# Reading the interface between a minibinder and ribosome-binding factor A

The target is ribosome-binding factor A from Clostridium beijerinckii: MANYRGGRINEEFKREISNLIQNEVKDPRLTAMISVTDVKVTKDLRYAKVYVSIFSKDDEEKKNNLEALKNASGFIRKSVGQKINLRHTPEIIIELDDSINYGMHMDELIQRISKGNE

The starting design is a 92-residue minibinder: SPERVRVRVQARPLGEGRYDAAARLTAPRSPPVIILISANRDGTPDRVRMRNPPERPLLVDLDGRRYRVEADGRVSEDLLRAVARRALRLLQ

The site centres on the target's strands, where Met33 and Phe55 offer hydrophobic surface beside the polar Ser35 and Thr37. It also takes in a target helix bearing Lys14 and Gln22, and the helical region near the target's C-terminus. The binder meets the site mainly through four strands and their loops.

All structures here are modelled, and each swap's effect on binding is computed, not measured. Every mutant is built from and compared with the reference, the best design so far, which is initially the starting design.

## The binder's strands and the rim of the site

The first mutant is Arg51Lys+Asn52Arg. Binder Arg51, on the fourth strand, rests against target Thr37, while its loop neighbour Asn52 grazes target Lys14. Introducing the pair decreases predicted affinity. The mutant cannot be placed reliably on the target, so contacts offer no explanation, and neither swap can be singled out.

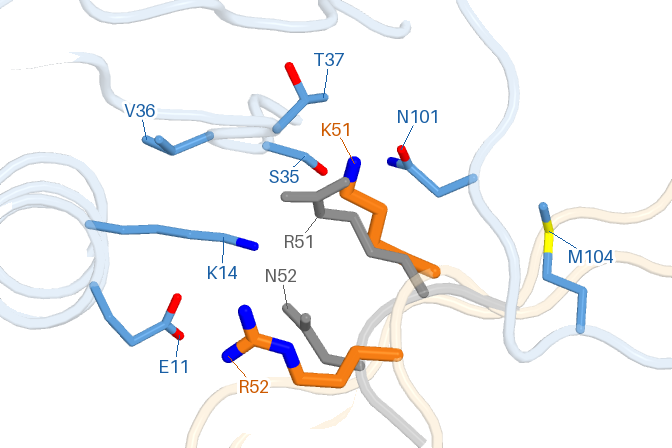
Arg51Lys+Asn52Arg is laid onto the reference pose near target Lys14, Val36 and Thr37, with old side chains gray, new ones orange and target residues blue. The close-ups each come from a single predicted structure, whose polar contacts are dashed; the text goes by what most predictions agree on, which may be fewer bonds.

Gln10Ala shortens a first-strand residue that hydrogen-bonds to the backbone of target Met33 and lies against target Met33 and Phe55. Predicted affinity registers as down. The new pose is uncertain, but the glutamine's contacts may matter to the interface as it stands.

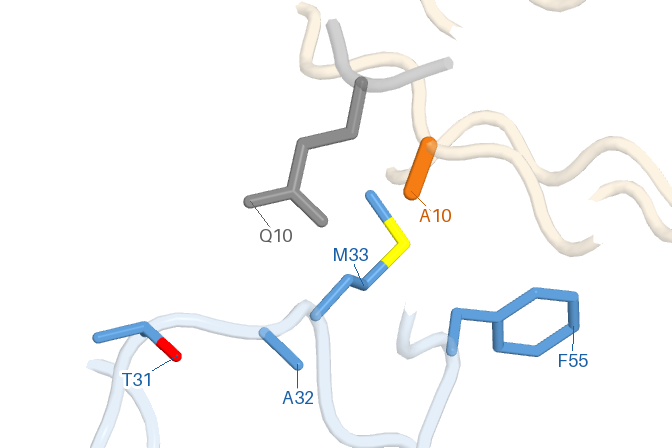
Gln10Ala is shown with target Thr31, Ala32, Met33 and Phe55.

Ala23Ile+Arg49Gln alters two marginal contacts: binder Ala23 skims target Met33, and binder Arg49 skims target Ile100 and Met104. With both swaps in place, the binder is predicted to match the reference. No dependable pose emerges, though the result suggests that neither original side chain is essential here.

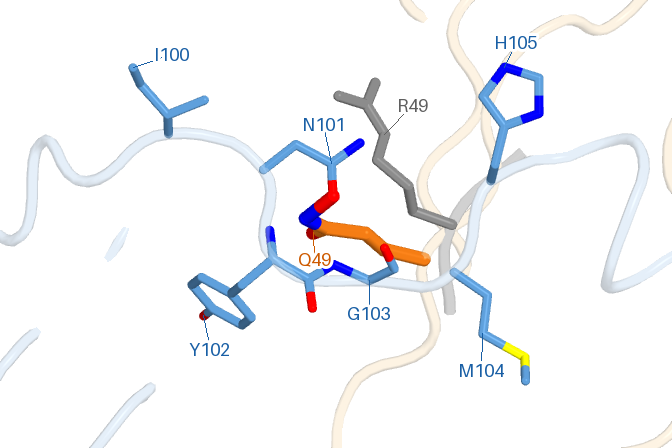
Arg49Gln is shown beside the target stretch from Ile100 to His105.

In Thr26Ser+Glu77Tyr, the second-strand threonine only brushes target Gln22, and the glutamate, on the binder's helix, leans on target Ile113. Introducing these swaps lowers predicted affinity. Without a trustworthy pose, the cost could lie in the lost methyl group, the bulky new ring or both.

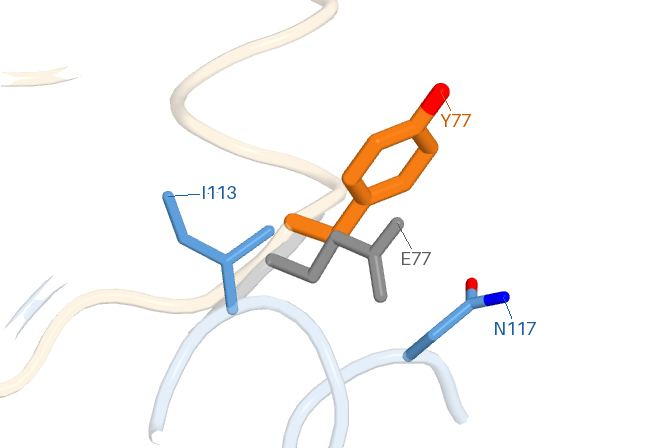
Glu77Tyr is shown with target Ile113 and Asn117.

Glu77Ala alone trims the side chain that meets target Ile113. The affinity prediction comes back flat. The pose is again unresolved, but the glutamate seems dispensable, so its removal is unlikely to explain the previous result.

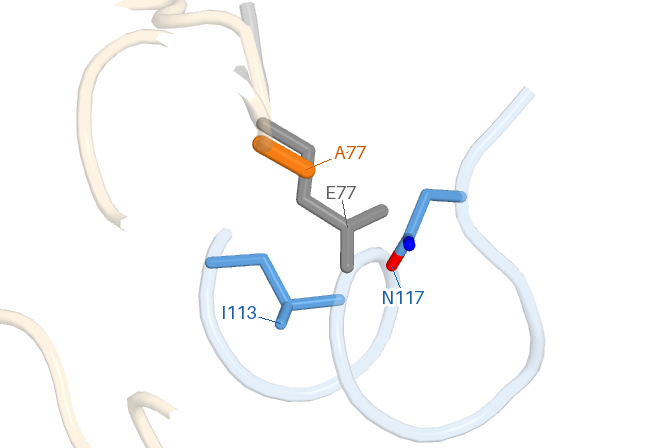
Glu77Ala is shown with target Ile113 and Asn117.

Arg12Pro replaces a first-strand arginine lying along target Phe55, Ser56 and Lys57. With proline in place, the binder is predicted to underperform the reference. Its new contacts are uncertain. Proline lacks a backbone NH and fits poorly in most strands, so it may disturb the binder's sheet as well as remove the arginine's reach.

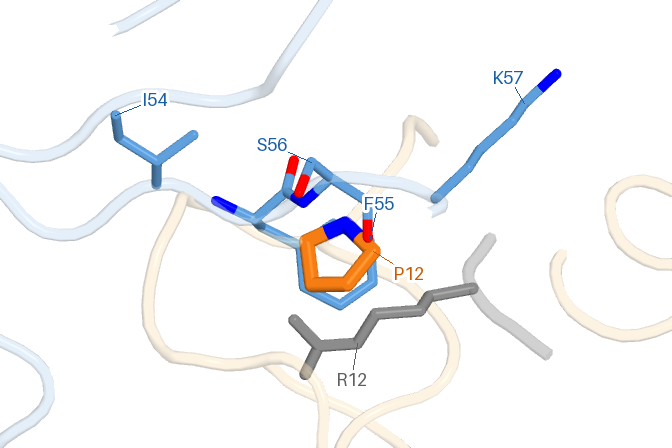
Arg12Pro is laid onto the reference pose beside target Phe55, Ser56 and Lys57.

Arg74Tyr changes a binder loop residue that has no consistent contact with the target. Introducing tyrosine decreases predicted affinity. No reliable pose results, and the contacts do not explain the loss.

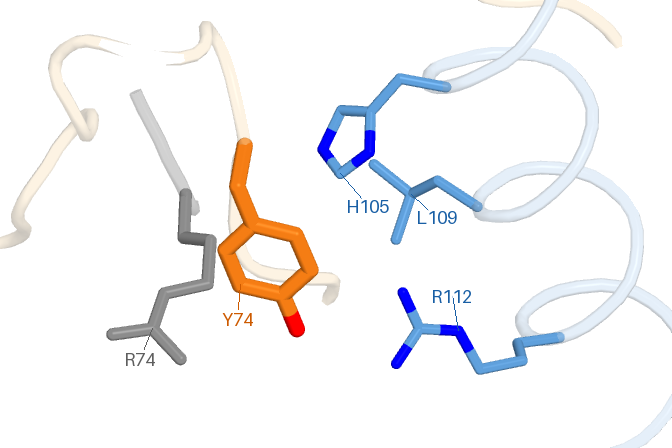
Arg74Tyr is shown with target His105, Leu109 and Arg112.

Asp20Tyr+Arg81Lys combines a second-strand position touching target Phe55 with a helix position that makes no lasting contact. Computed affinity is flagged as down. The mutant's placement is unclear. A tyrosine might crowd target Phe55, although its effect cannot be separated from the lysine's.

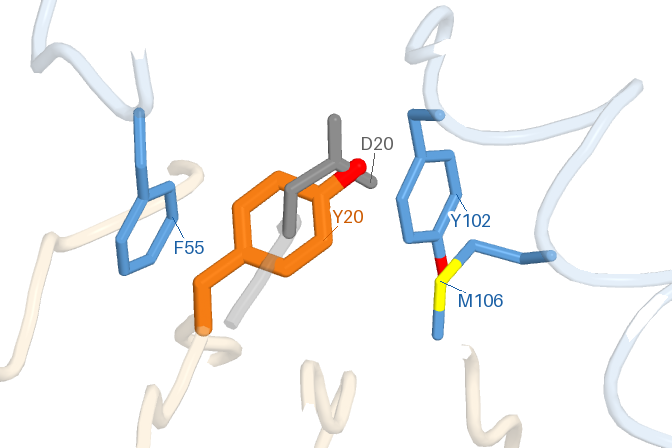
Asp20Tyr is shown with target Phe55, Tyr102 and Met106.

## The target's central strands and C-terminal helix

Arg24Gln+Ile34Thr changes residues on the binder's second and third strands, both of which rest on target Met33. With the pair in place, the binder is predicted to outbind the reference by a wide margin, and this mutant becomes the reference.

Binder Gln24 keeps the contact with target Met33 and adds hydrogen bonds to target Gln22 and the backbone of target Ile34. Binder Thr34 hydrogen-bonds to target Ser35. An amide and a hydroxyl can each donate and accept hydrogen bonds, which probably suits the polar border of this hydrophobic patch. The credit belongs to the pair, since neither swap is tested alone.

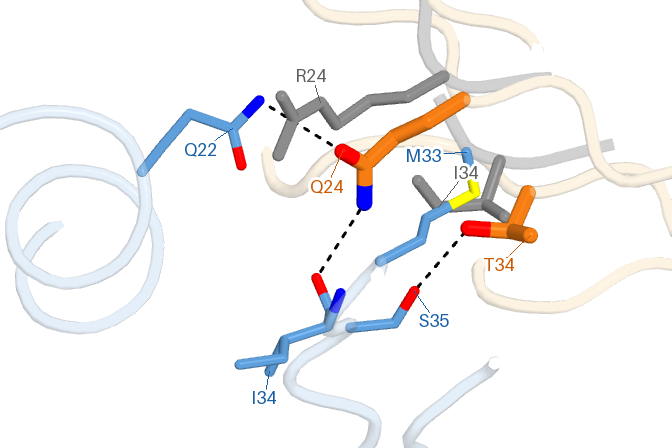
Arg24Gln+Ile34Thr is shown with target Gln22, Met33, Ile34 and Ser35.

Met50Phe replaces a fourth-strand methionine that, in the new reference, sits against target Leu109. Introducing phenylalanine reduces predicted affinity. The ring loses that contact and merely grazes target Asn101, perhaps because it cannot bend toward the leucine as methionine can.

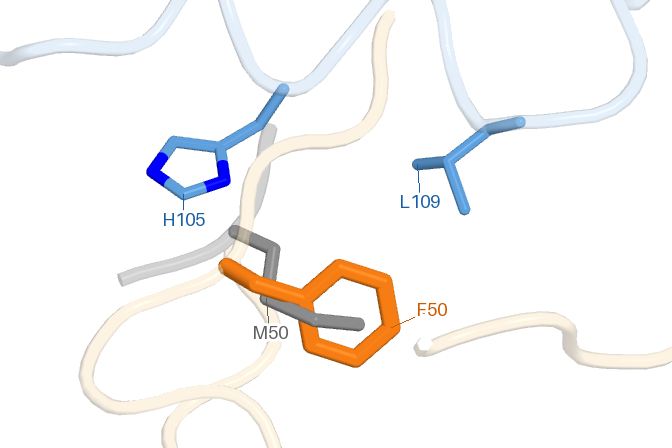
Met50Phe is shown with target His105 and Leu109.

Ala22Ile enlarges a second-strand residue nestled against target Met33 and Phe55. Predicted affinity registers as sharply down. Isoleucine touches the same partners, but binder Asn52 loses its hydrogen bond to the backbone of target Val36, and binder Pro32 picks up target Ser18. These distant changes suggest that the extra bulk shifts how the whole binder sits.

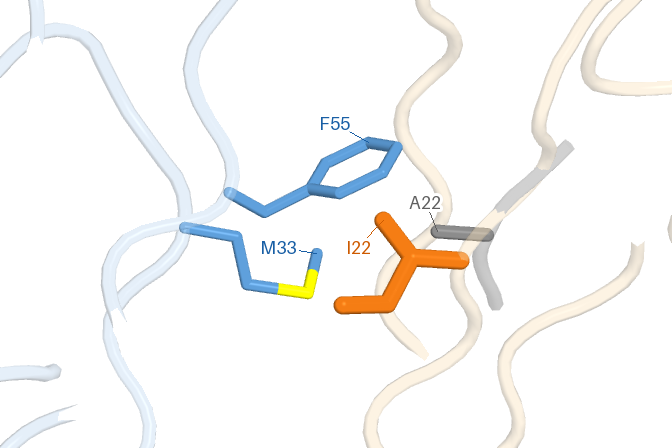
Ala22Ile is shown with target Met33 and Phe55.

## The flanking helices and the Phe55 patch

Pro31Ile alters a binder loop residue that touches target Lys14. With isoleucine in place, the binder is expected to outbind the reference, and the swap is carried forward. Binder Ile31 reaches both Lys14 and Arg15 on the target helix. Those residues have charged tips but long hydrocarbon stems, which plausibly make a good surface for a branched aliphatic side chain.

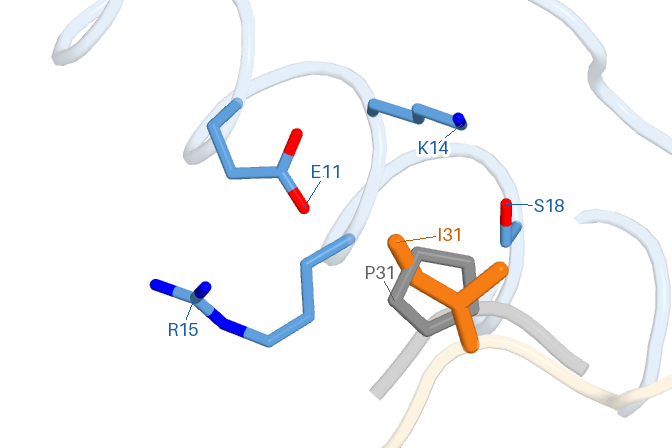
Pro31Ile is shown with target Glu11, Lys14, Arg15 and Ser18.

Asp46Arg reverses the charge of a fourth-strand residue that just reaches target Met106. Introducing arginine leaves predicted affinity about the same, so the reference stands. The arginine finds no stable partner. Binder Pro53 gains a contact with target Met104 while binder Pro45 loses one with target Met106, changes that may offset each other.

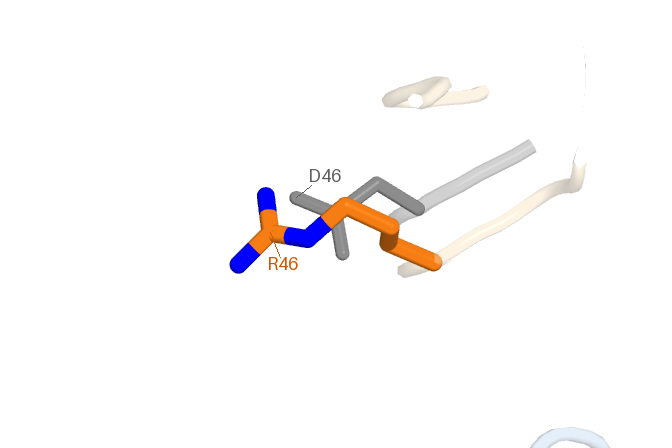
Asp46Arg is shown with no target residue close enough to draw.

In Arg12Leu+Ile31Trp, the arginine lies against target Phe55 and Lys57 and hydrogen-bonds to the backbone of target Ser56, while the isoleucine covers target Lys14 and Arg15. With both swaps in place, the binder is predicted to fall far short of the reference. There is no credible pose to inspect. A leucine side chain cannot make the arginine's hydrogen bond, and tryptophan may be too large for the helix contact, so either could be responsible.

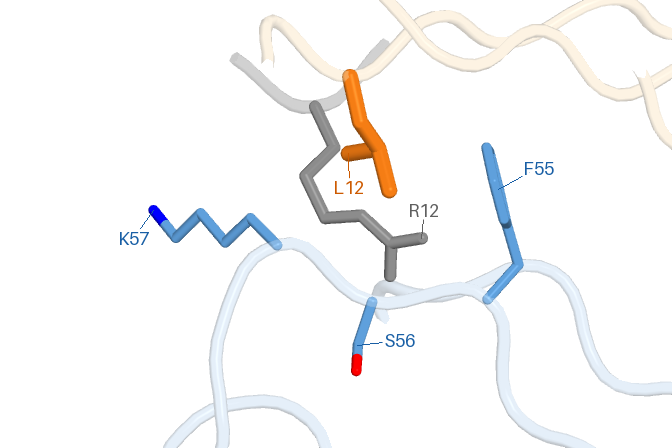
Arg12Leu is shown with target Phe55, Ser56 and Lys57.

Gln10Ala returns on the current reference, where the glutamine hydrogen-bonds to the backbones of target Thr31 and Met33 and touches target Ala32, Met33 and Phe55. The affinity prediction reads flat, and the swap is not kept. Alanine retains only the contact with target Phe55, and binder Pro45 parts from target Met106. The same swap was costly in the starting design, so the contacts acquired since may make the interface less dependent on this glutamine.

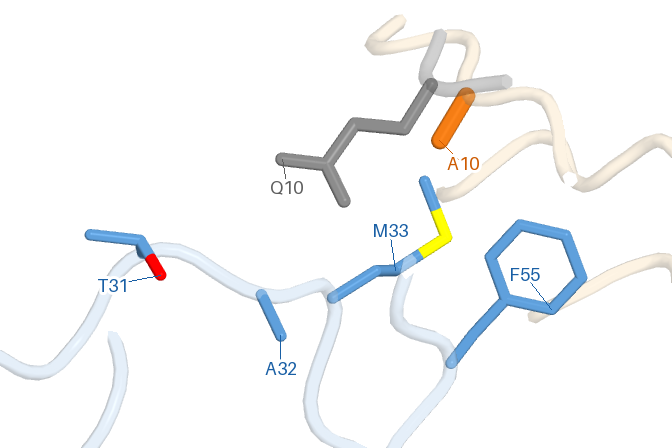
Gln10Ala is shown with target Thr31, Ala32, Met33 and Phe55.

Ala11Ser+Ala22Leu changes two binder alanines, the first at the fringe of target Phe55 and the second tucked against target Met33 and Phe55. Introducing the pair greatly decreases predicted affinity. Both positions keep their partners, but binder Arg8 loses its hydrogen bond to the backbone of target Thr31. Binder Pro32 leaves target Gln22, binder Arg51 stops packing against target Ser53, and binder Arg49 and Arg51 meet target Ile100. As with Ala22Ile, bulk at position 22 probably displaces the binder, though the serine may contribute.

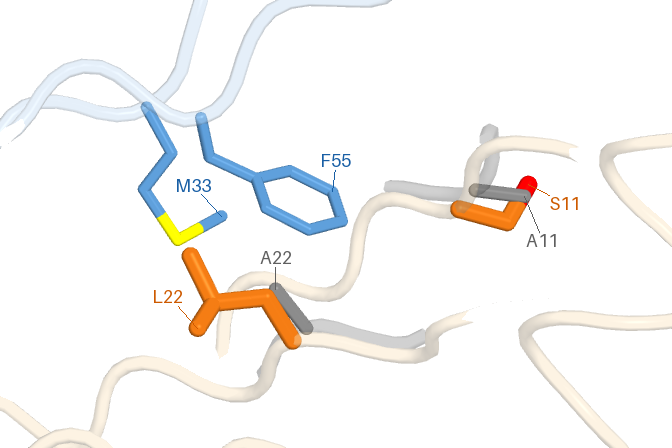
Ala11Ser+Ala22Leu is shown with target Met33 and Phe55.

## The binder's fourth strand and the middle of its sheet

Arg51Leu replaces an arginine that lies against target Thr37 and Ser53 and hydrogen-bonds to the latter. Computed affinity is flagged as up, and this mutant becomes the reference. Leucine exchanges those contacts for one with target Ile100. A hydrophobic pairing may be worth more here than a hydrogen bond that requires partly shielding a charged group from water.

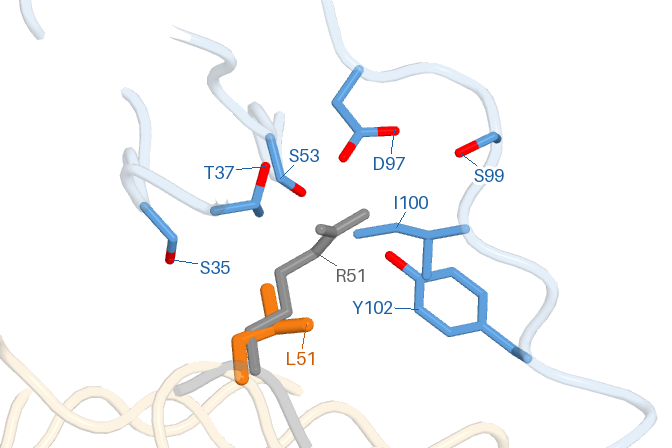
Arg51Leu is shown with target residues including Thr37, Ser53 and Ile100.

Val48Leu lengthens a fourth-strand residue in contact with target Met106 and Leu109. With leucine in place, the binder is predicted to match the reference, which keeps its valine. The leucine still meets target Leu109, leaves target Met106 and forms a backbone-to-backbone hydrogen bond with target Met104. Elsewhere, binder Arg12 settles against target Ser56 and binder Arg47 leaves target Gly103. The gains and losses seem to balance.

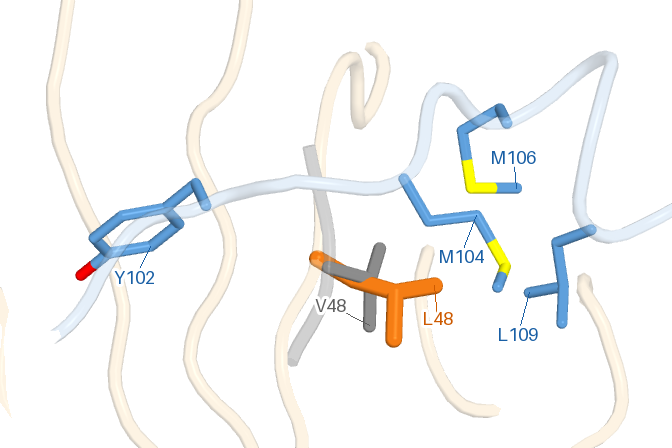
Val48Leu is shown with target Tyr102, Met104, Met106 and Leu109.

Ala22Val+Thr34Val changes the alanine facing target Met33 and Phe55 and the threonine hydrogen-bonded to target Ser35. Introducing both valines lowers predicted affinity steeply. Binder Val22 keeps the alanine's partners, but binder Val34, lacking a hydroxyl, only brushes target Ser35. Binder Arg8 also loses its bond to the backbone of target Thr31. Crowding and the missing hydrogen bonds are both plausible causes, and this mutant does not separate them.

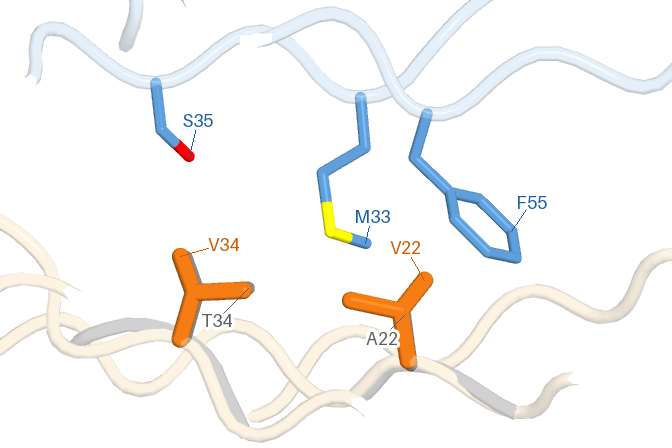
Ala22Val+Thr34Val is shown with target Met33, Ser35 and Phe55.

## The whole interface

The best design of the series carries Arg24Gln+Pro31Ile+Ile34Thr+Arg51Leu and is predicted to bind far better than the start.

Its sequence is: SPERVRVRVQARPLGEGRYDAAAQLTAPRSIPVTILISANRDGTPDRVRMLNPPERPLLVDLDGRRYRVEADGRVSEDLLRAVARRALRLLQ

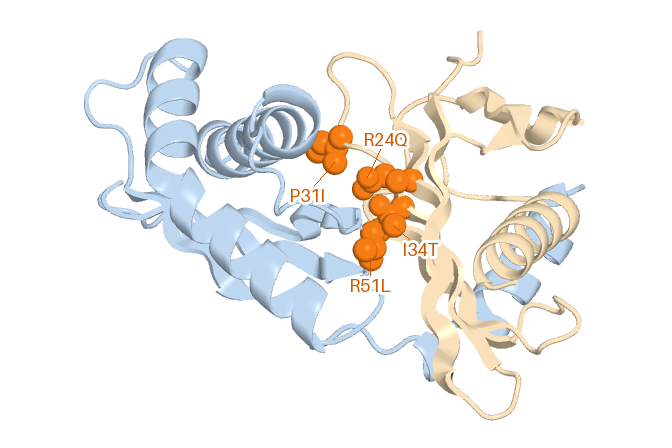
The final complex is shown with the target pale blue, the binder pale orange and the side chains that differ from the start as orange spheres.

The predictions favor a binder whose sheet lies close over target Met33 and Phe55, with a small alanine at binder position 22. Beside that patch they favor neutral hydrogen-bonding side chains: binder Gln24 and Thr34 together engage target Gln22, Ser35 and the backbone of target Ile34. Farther out they favor aliphatic residues, with binder Ile31 against target Lys14 and Arg15, binder Leu51 against target Ile100, and valine or leucine at binder position 48 against target Leu109.

The models also support keeping binder Arg12, Asp20 and Asn52, although much of that evidence comes from paired swaps. Binder positions 46 and 77 tolerate the single swaps tried, while the need for binder Gln10 depends on the rest of the interface.

Above all, the predictions argue against enlarging binder position 22, since every mutant that does so fares far worse. They also disfavor proline at binder position 12 and give no support to adding aromatic rings at the positions tried, even beside hydrophobic target residues.